Interviewer: The target is a phage integrase from Enterobacterales.

Target sequence: GVSASTINRDMSRLSGMFTKLIQLEEFAGAHPVHGLPPLAETNPEMAFLNKAEIALLLKSFTGDDLLVALLGISTGGRWSELATLKPAQIVNGRVTFLKTKNGKKRTVPISSELESLIKKNASGNLFNVDYVSFCKVLKMVKPDIPANQATHILRHTFASHFMMNGGNIIALQQILGHANIQQTMTYAHLCPGYLAKAVALDPLSGGISL

Starting minibinder sequence: QTPAEAIEQFLGEYQDIIEEEDDEIEQASRIADLLEKFIPKMAGEPVIKREAERLYNKAKEFLASQ

This is the structural model for those sequences.
Amino acid sequence: GVSASTINRDMSRLSGMFTKLIQLEEFAGAHPVHGLPPLAETNPEMAFLNKAEIALLLKSFTGDDLLVALLGISTGGRWSELATLKPAQIVNGRVTFLKTKNGKKRTVPISSELESLIKKNASGNLFNVDYVSFCKVLKMVKPDIPANQATHILRHTFASHFMMNGGNIIALQQILGHANIQQTMTYAHLCPGYLAKAVALDPLSGGISL
Amino acid sequence: QTPAEAIEQFLGEYQDIIEEEDDEIEQASRIADLLEKFIPKMAGEPVIKREAERLYNKAKEFLASQ
């Protein structure tokens, strides 16, 4: 029979093939790959925006696109979560992101300033946004976004800055909604040196009294 | 939406599934749903469409065996 590992391997192969096609800029719609190459494991560096790139991005968006960008950078929300966000999901300085099928949810704090900018009455989705047009602006600001990361660049940016600023990786796992900590560990190398703090955290950090 | 743009969206949604789901049955279910949505977008790309359909059938077969 078909196993889950077989499905995931085949999906990874298809994903790698698509990434290569996009990188070569040869996917013209009518020109599929002739003689598919072996699936190559790309090991792309996770792309994220530095502060100058963030500033440029925020200047490049207007209206609901700007609000989605602000929320994505501030919470690490996925495109699908942000694009379908409803007003009821923003309450008392928190955004609650919902999974579609399993009922799992996570709640991410936001500043009162951000809440006041984004909260408004709406009968449907809070934001009127389009994935294709949104990604065109992202690629203008950062043209070197790897093909498999375009929808996640804001999320990677949040997570990267969270860790570089000394954030707790367990908290990051909760914020990002990673079922497995190994997914979150991809950001662990960005954290400032934990070992340097070890003496300050031992039970004798207040001093030795003999 | 161009086929290249649809592929990029597909890649992102697949990454979401991997990040969110530990459960193999739920992963396969969401992968099947993603492929079902993606396949009609590849009407002009018969090789890609055929591969996506094959993967869809594998996911449905796995789910049926559970």
């Amino acid at each position: 029979g078909v196993s889950a590992s077989t499905i995931n391997r085949d999906m990874s192969r298809l994903s790698g093939m698509f990434t290569k096609l996009i990188q070569l800029e040869e996917f013209a719609g009518a020109h599929p790959v002739h003689g598919l190459p072996p699936l190559a494991e790309t090991n792309p560096e996770m792309a994220f925006l530095n502060k100058a790139e963030i500033a440029l991005l925020l200047k490049s968006f207007t209206g609901d696109d700007l609000l989605v960008a602000l929320l994505g950078i501030s919470t690490g929300g996925r495109w699908s979560e942000l694009a379908t966000l409803k007003p009821a999901q923003i309450v008392n300085g928190r955004v609650t992101f919902l999974k579609t099928k399993n009922g799992k949810k996570r709640t991410v704090p936001i500043s009162s300033e951000l809440e006041s900018l984004i909260k408004k009455n709406a009968s449907g989705n809070l934001f009127n946004v389009d994935y294709v047009s949104f990604c065109k602006v992202l690629k203008m600001v950062k043209p070197d976004i790897p093909a498999n990361q375009a929808t996640h660049i804001l999320r990677h940016t949040f997570a990267s800055h969270f860790m570089m600023n000394g954030g707790n990786i367990i908290a990051l796992q909760q914020i990002l909604g990673h079922a497995n900590i190994q997914q979150t560990m991809t950001y662990a190398h960005l954290c400032p040196g934990y070992l340097a703090k070890a003496v300050a955290l031992d039970p004798l950090s207040g001093g030795i009294s003999l | 939406q161009t086929p290249a743009e649809a592929i990029e969206q597909f890649l992102g949604e697949y990454q979401d599934i991997i990040e969110e789901e530990d459960d193999e049955i739920e992963q396969a279910s969401r992968i099947a749903d993603l492929l079902e949505k993606f396949i009609p977008k590849m009407a002009g790309e018969p090789v890609i469409k055929r591969e996506a359909e094959r993967l869809y059938n594998k996911a449905k077969e796995f789910l049926a065996s559970q």

All structures here are models, and the binding effects estimated from them have not been tested experimentally.

What does the first trial, Glu20Ala in the binder's first helix, do?

Designer: It leaves predicted binding about the same. Neither design has a reliable placement on the target, so contacts tell us nothing.

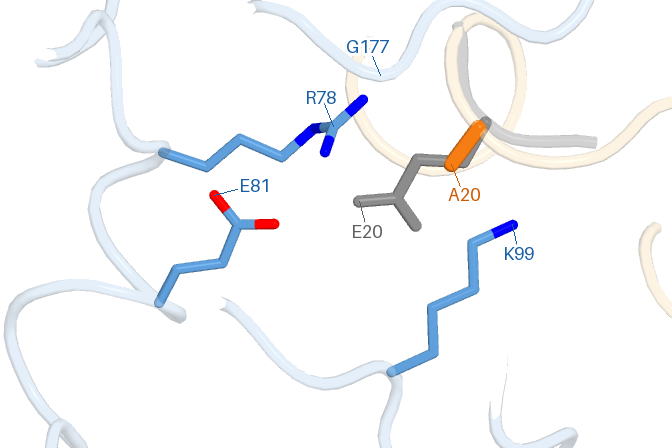
Glu20Ala with the old side chain gray, the new one orange, and target residues Arg78, Glu81 and Lys99 blue. These views use one predicted model apiece and draw its polar contacts as dashes; only those that persist from model to model count as bonds in the text.

Interviewer: And Phe10Tyr and Tyr14Lys in that helix, with Glu24Leu in the second?

Designer: That makes a poorer predicted binder. The placement remains uncertain, and no single mutation can be blamed.

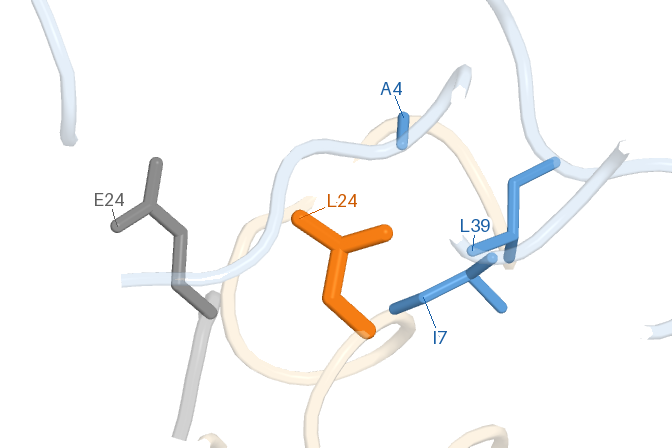
Glu24Leu with target Ala4, Ile7 and Leu39, the old binder laid onto the new pose.

Interviewer: What about Ile7Met, in the first helix?

Designer: Predicted binding is essentially unchanged. A flexible hydrophobic side chain replaces a branched one, and the binder still finds no definite position.

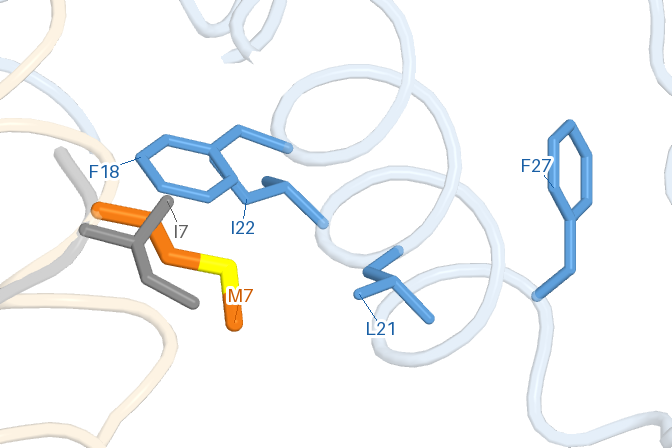
Ile7Met with target Phe18, Leu21 and Ile22.

Interviewer: How does Glu19Arg fare?

Designer: It is a poorer predicted binder. It reverses a charge late in the first helix, but neither model is dependable enough to explain the drop.

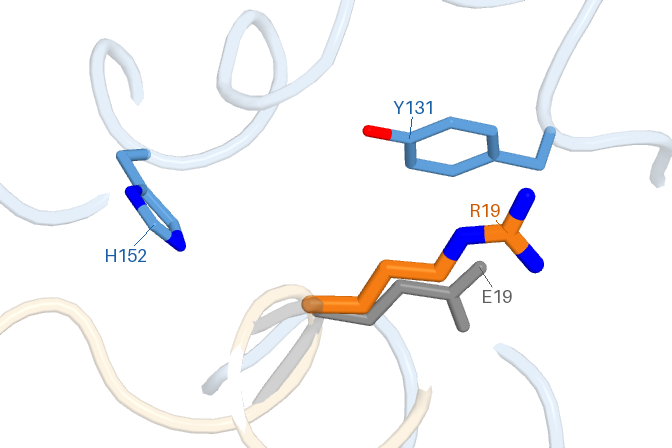
Glu19Arg with target Tyr131 and His152, the old binder laid onto the new pose.

Interviewer: And Tyr14Ser?

Designer: Predicted binding hardly moves. Trading the aromatic ring for a small polar group leaves the docking unresolved, so the starting design remains the template.

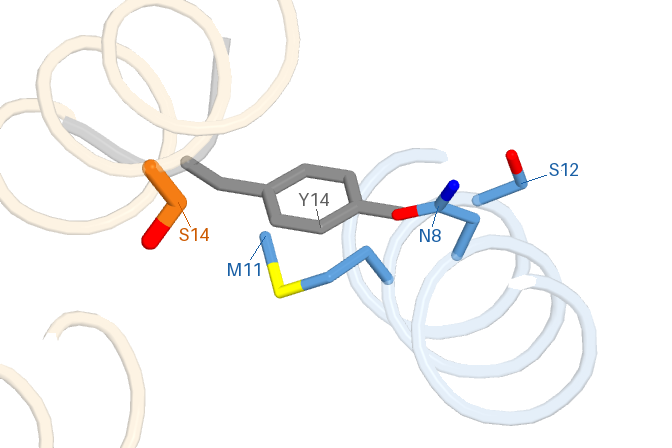
Tyr14Ser with target Asn8, Met11 and Ser12.

Interviewer: What happens with Gln27Lys, in the second helix?

Designer: It is a better predicted binder and becomes the template. The binder now has a credible placement, although Lys27 only grazes the target's Asn8, too little to explain the gain.

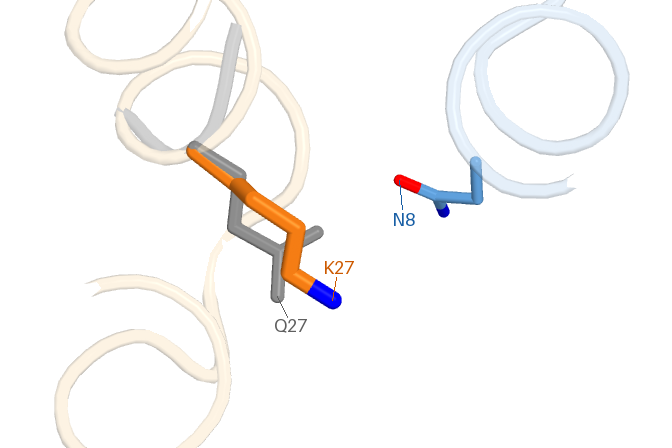
Gln27Lys with target Asn8.

Interviewer: How about Glu21Gln and Glu45Asp in the loops, plus Leu35Asp in the second helix?

Designer: The result is a far poorer predicted binder, with no reliable placement. In the template, Glu21 brushes the target's Lys99 and Asn102, Leu35 brushes its Met11, and Glu45 makes no lasting contact. A charge at the hydrophobic position 35 may disturb the binder's own packing, but this trial doesn't isolate that.

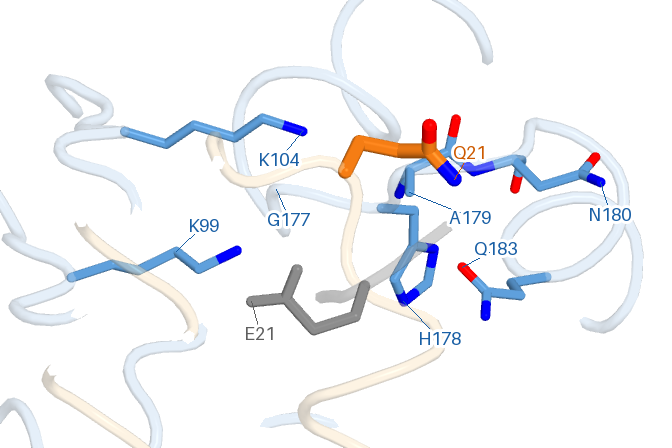
Glu21Gln with target Lys99, His178 and Ala179, the variant laid onto the earlier pose.

Interviewer: What does Gly12Glu do, midway along the first helix?

Designer: It gives a better predicted binder, and is carried forward. Glycine hardly reaches the target's Thr151 and His152. Glutamate lies against Gln149 through His152, hydrogen bonding to Tyr131, Thr151 and the backbone of Thr151 and His152. Its carboxylate probably suits the backbone NH groups at the start of that target helix.

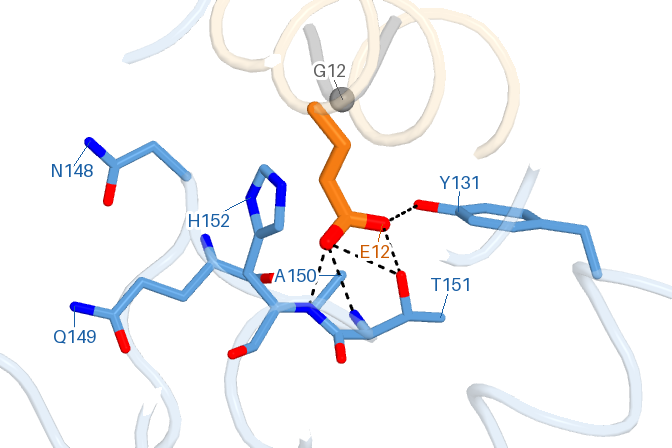
Gly12Glu with target Tyr131 and Asn148 through His152.

Interviewer: And Lys27Asp and Leu35Ala, with Glu61Lys in the third helix?

Designer: Together they make a poorer predicted binder. Positions 27 and 35 lose their light contacts with the target's Asn8 and Met11, while position 61 stays against its Val2. The binder's Leu11 and Tyr14 also lose packing, and its Glu19 loses a backbone hydrogen bond to Ala179. Contacts form elsewhere, and the three mutations' effects can't be separated.

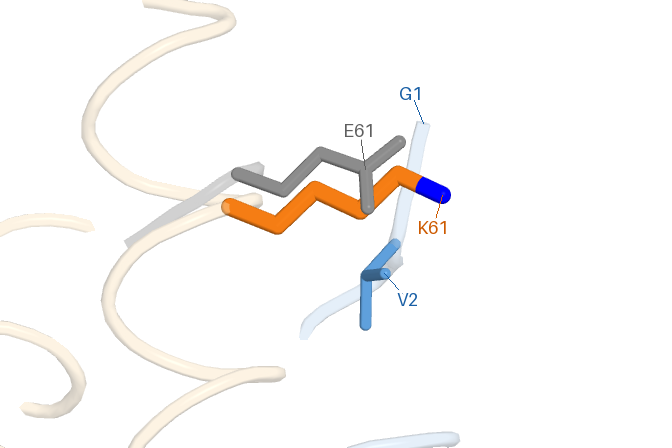
Glu61Lys with target Gly1 and Val2.

Interviewer: What about Asp16Glu, in the first helix?

Designer: This is a poorer predicted binder, though the charge is the same. Aspartate forms a salt bridge with the target's Arg78 and a hydrogen bond with His152. Glutamate touches both but loses those bonds, hydrogen bonding to Ser80 instead. The extra carbon seems to push the carboxylate out of position.

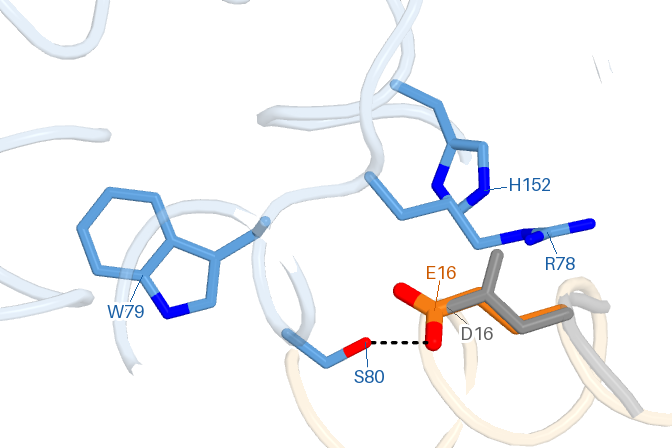
Asp16Glu with target Arg78, Ser80 and His152.

Interviewer: How does Ile7Ala turn out?

Designer: It is a far better predicted binder and the new template. Like isoleucine, alanine rests against the target's Phe18 and Ile22. The binder's Ala4, Met42 and Glu45 now reach the target's Glu25, Phe18 and Leu21, respectively, though some packing is lost elsewhere. A smaller side chain plausibly lets the helices settle closer to this hydrophobic patch, which would fit the lack of gain from bulky methionine earlier.

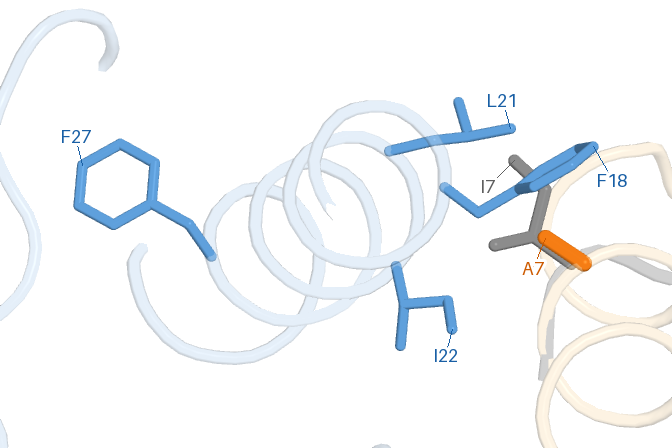
Ile7Ala with target Phe18, Leu21 and Ile22.

Interviewer: What of Glu5Pro, Glu12Leu and Gln15Arg, all in the first helix?

Designer: They yield a far poorer predicted binder. Pro5 keeps the contact with the target's Val132, and Arg15 adds a hydrogen bond to the backbone of its Asn148. Leu12 still touches Tyr131 and His152 but cannot make glutamate's hydrogen bonds. That loss is a likely cause, though proline may also strain the helix.

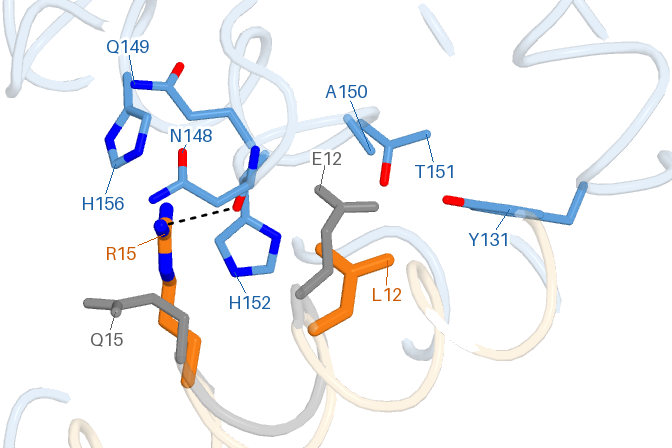
Glu12Leu and Gln15Arg with target Tyr131, Asn148, Thr151 and His152.

Interviewer: And Glu5Trp alone?

Designer: It is neither a better nor a poorer predicted binder, so the template stays. Glutamate touches only the target's Val132, while tryptophan also covers His31, Pro32, Cys135, Lys136 and Lys139. Covering more surface brings no evident benefit here.

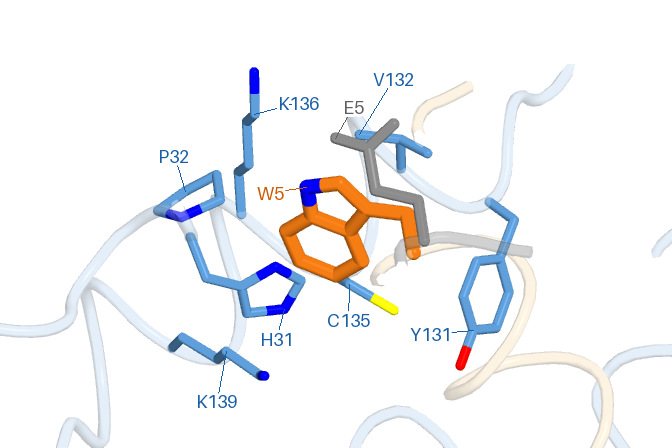
Glu5Trp with target His31, Pro32, Val132, Cys135, Lys136 and Lys139.

Interviewer: What does Ala7Ser do?

Designer: It makes a poorer predicted binder. Serine touches the same target residues, Phe18 and Ile22, but its hydroxyl gains no hydrogen bond to the target. The position apparently needs to be nonpolar as well as small.

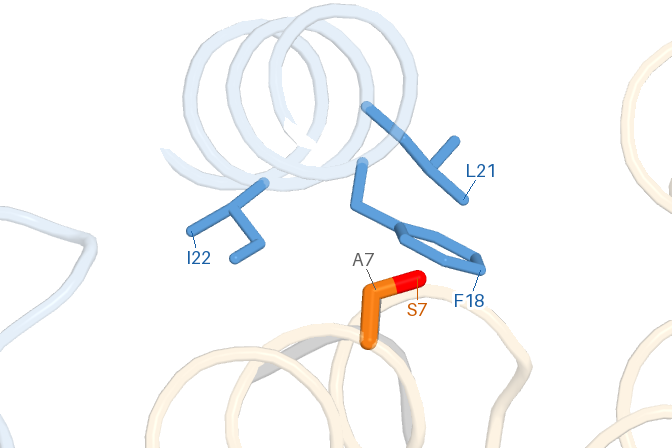
Ala7Ser with target Phe18, Leu21 and Ile22.

Interviewer: And Glu21Gln by itself?

Designer: Predicted binding stays level, and the template is retained. Glutamate skims the target's Lys99, Asn102 and Ala179, and glutamine only Ala179. This loop charge seems dispensable, which suggests the earlier drop came from the accompanying mutations, although that template was different.

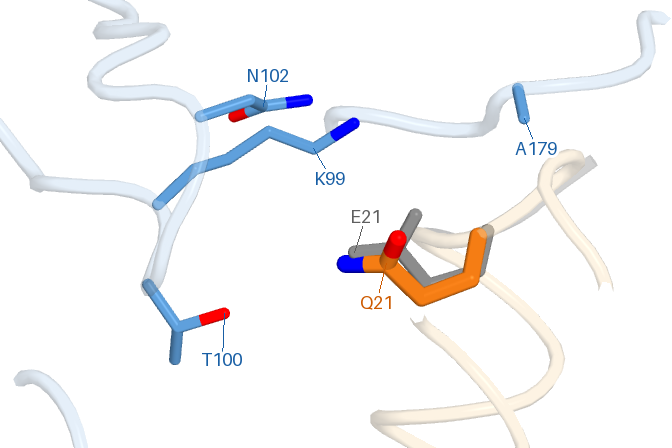
Glu21Gln with target Lys99, Asn102 and Ala179.

Interviewer: How does Glu20Ser fare?

Designer: It is a far poorer predicted binder, and its placement becomes uncertain. Glu20 lies against the target's Arg78 and Lys99 and forms a salt bridge with Arg78, despite the like-charged Glu81 nearby. Serine has neither the reach nor the charge for that. Alanine here probably cost nothing because the starting design had no settled interface to lose.

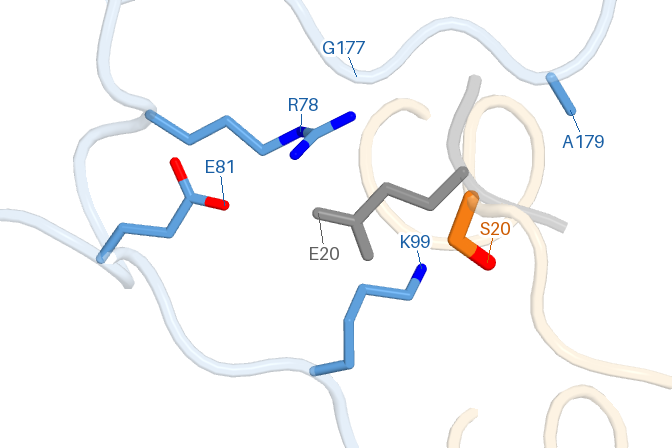
Glu20Ser with target Arg78, Glu81 and Lys99.

Interviewer: What about Glu5Trp with Ile31Tyr in the second helix and Ala59Ile in the third?

Designer: The combination is a better predicted binder, and all three mutations join the template. Trp5 extends from the target's Val132 to Cys135, Lys136 and Lys139. Tyr31 rests on the target's Met11, as isoleucine does. Ile59 presses against the target's Ile7, which alanine scarcely reaches. Since Glu5Trp alone makes no difference, the gain probably involves one or both of the others.

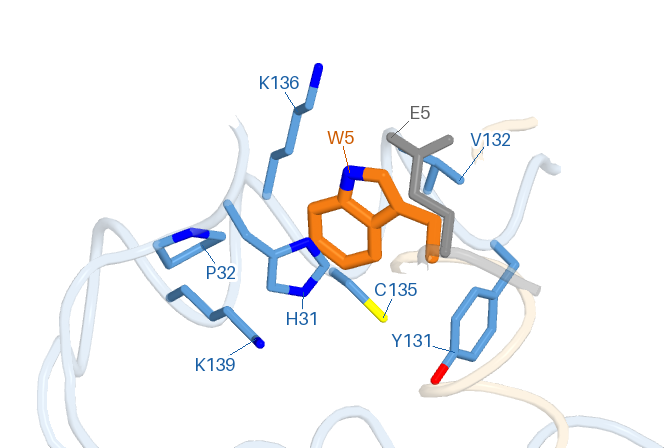
Glu5Trp with target Val132, Cys135, Lys136 and Lys139.

Interviewer: And Glu12His?

Designer: That is a far poorer predicted binder. Histidine hydrogen bonds to the target's Tyr131 and His152, but loses glutamate's bonds to Thr151 and to the backbone of Thr151 and His152. Taken with glycine and leucine, this suggests the site needs a carboxylate that can reach the backbone.

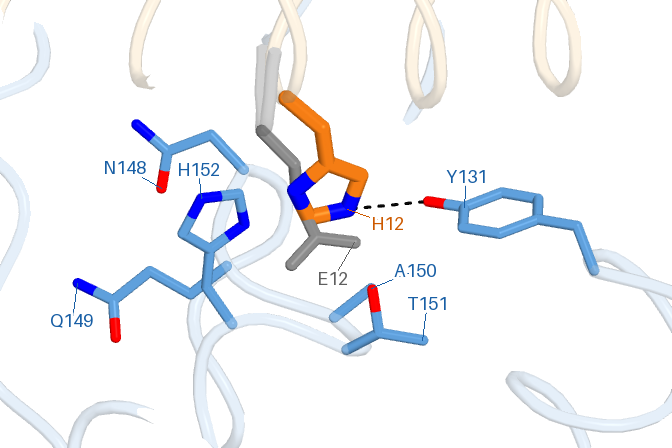
Glu12His with target Tyr131, Thr151 and His152.

Interviewer: Which design comes out best overall?

Designer: The template carrying Gln27Lys, Gly12Glu, Ile7Ala, Glu5Trp, Ile31Tyr and Ala59Ile. It is a far better predicted binder than the start, with a confidently modeled interface.

Its sequence is: QTPAWAAEQFLEEYQDIIEEEDDEIEKASRYADLLEKFIPKMAGEPVIKREAERLYNKIKEFLASQ

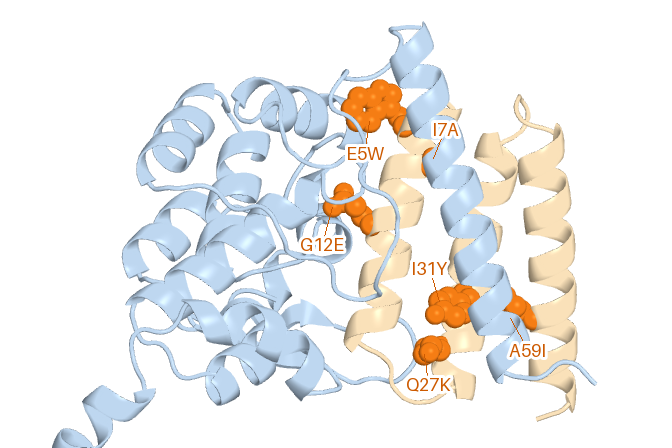
The final complex, target pale blue and binder pale orange, with side chains that differ from the start as orange spheres.

Interviewer: What does this target want from a binder?

Designer: The predictions favor precisely placed acidic side chains along the binder's first helix: glutamate at 12 for the target's Tyr131 and the Thr151–His152 backbone, the shorter aspartate at 16 for Arg78 and His152, and glutamate at 20 for Arg78. The binder's Glu19 also forms salt bridges with Arg78 and Arg155 in the final model.

They also favor a close hydrophobic fit to the target's first helix, with a small nonpolar residue at binder position 7 facing Phe18 and Ile22. The binder's Phe10, Leu11, Ile48 and Leu55 extend that surface. Tyr31 and Ile59 do too, but their support comes only from a combined trial. Positions 5 and 21 look more tolerant.

The predictions argue against bulk or a hydroxyl at 7, a longer acid at 16, and removing the carboxylate at 12 or 20.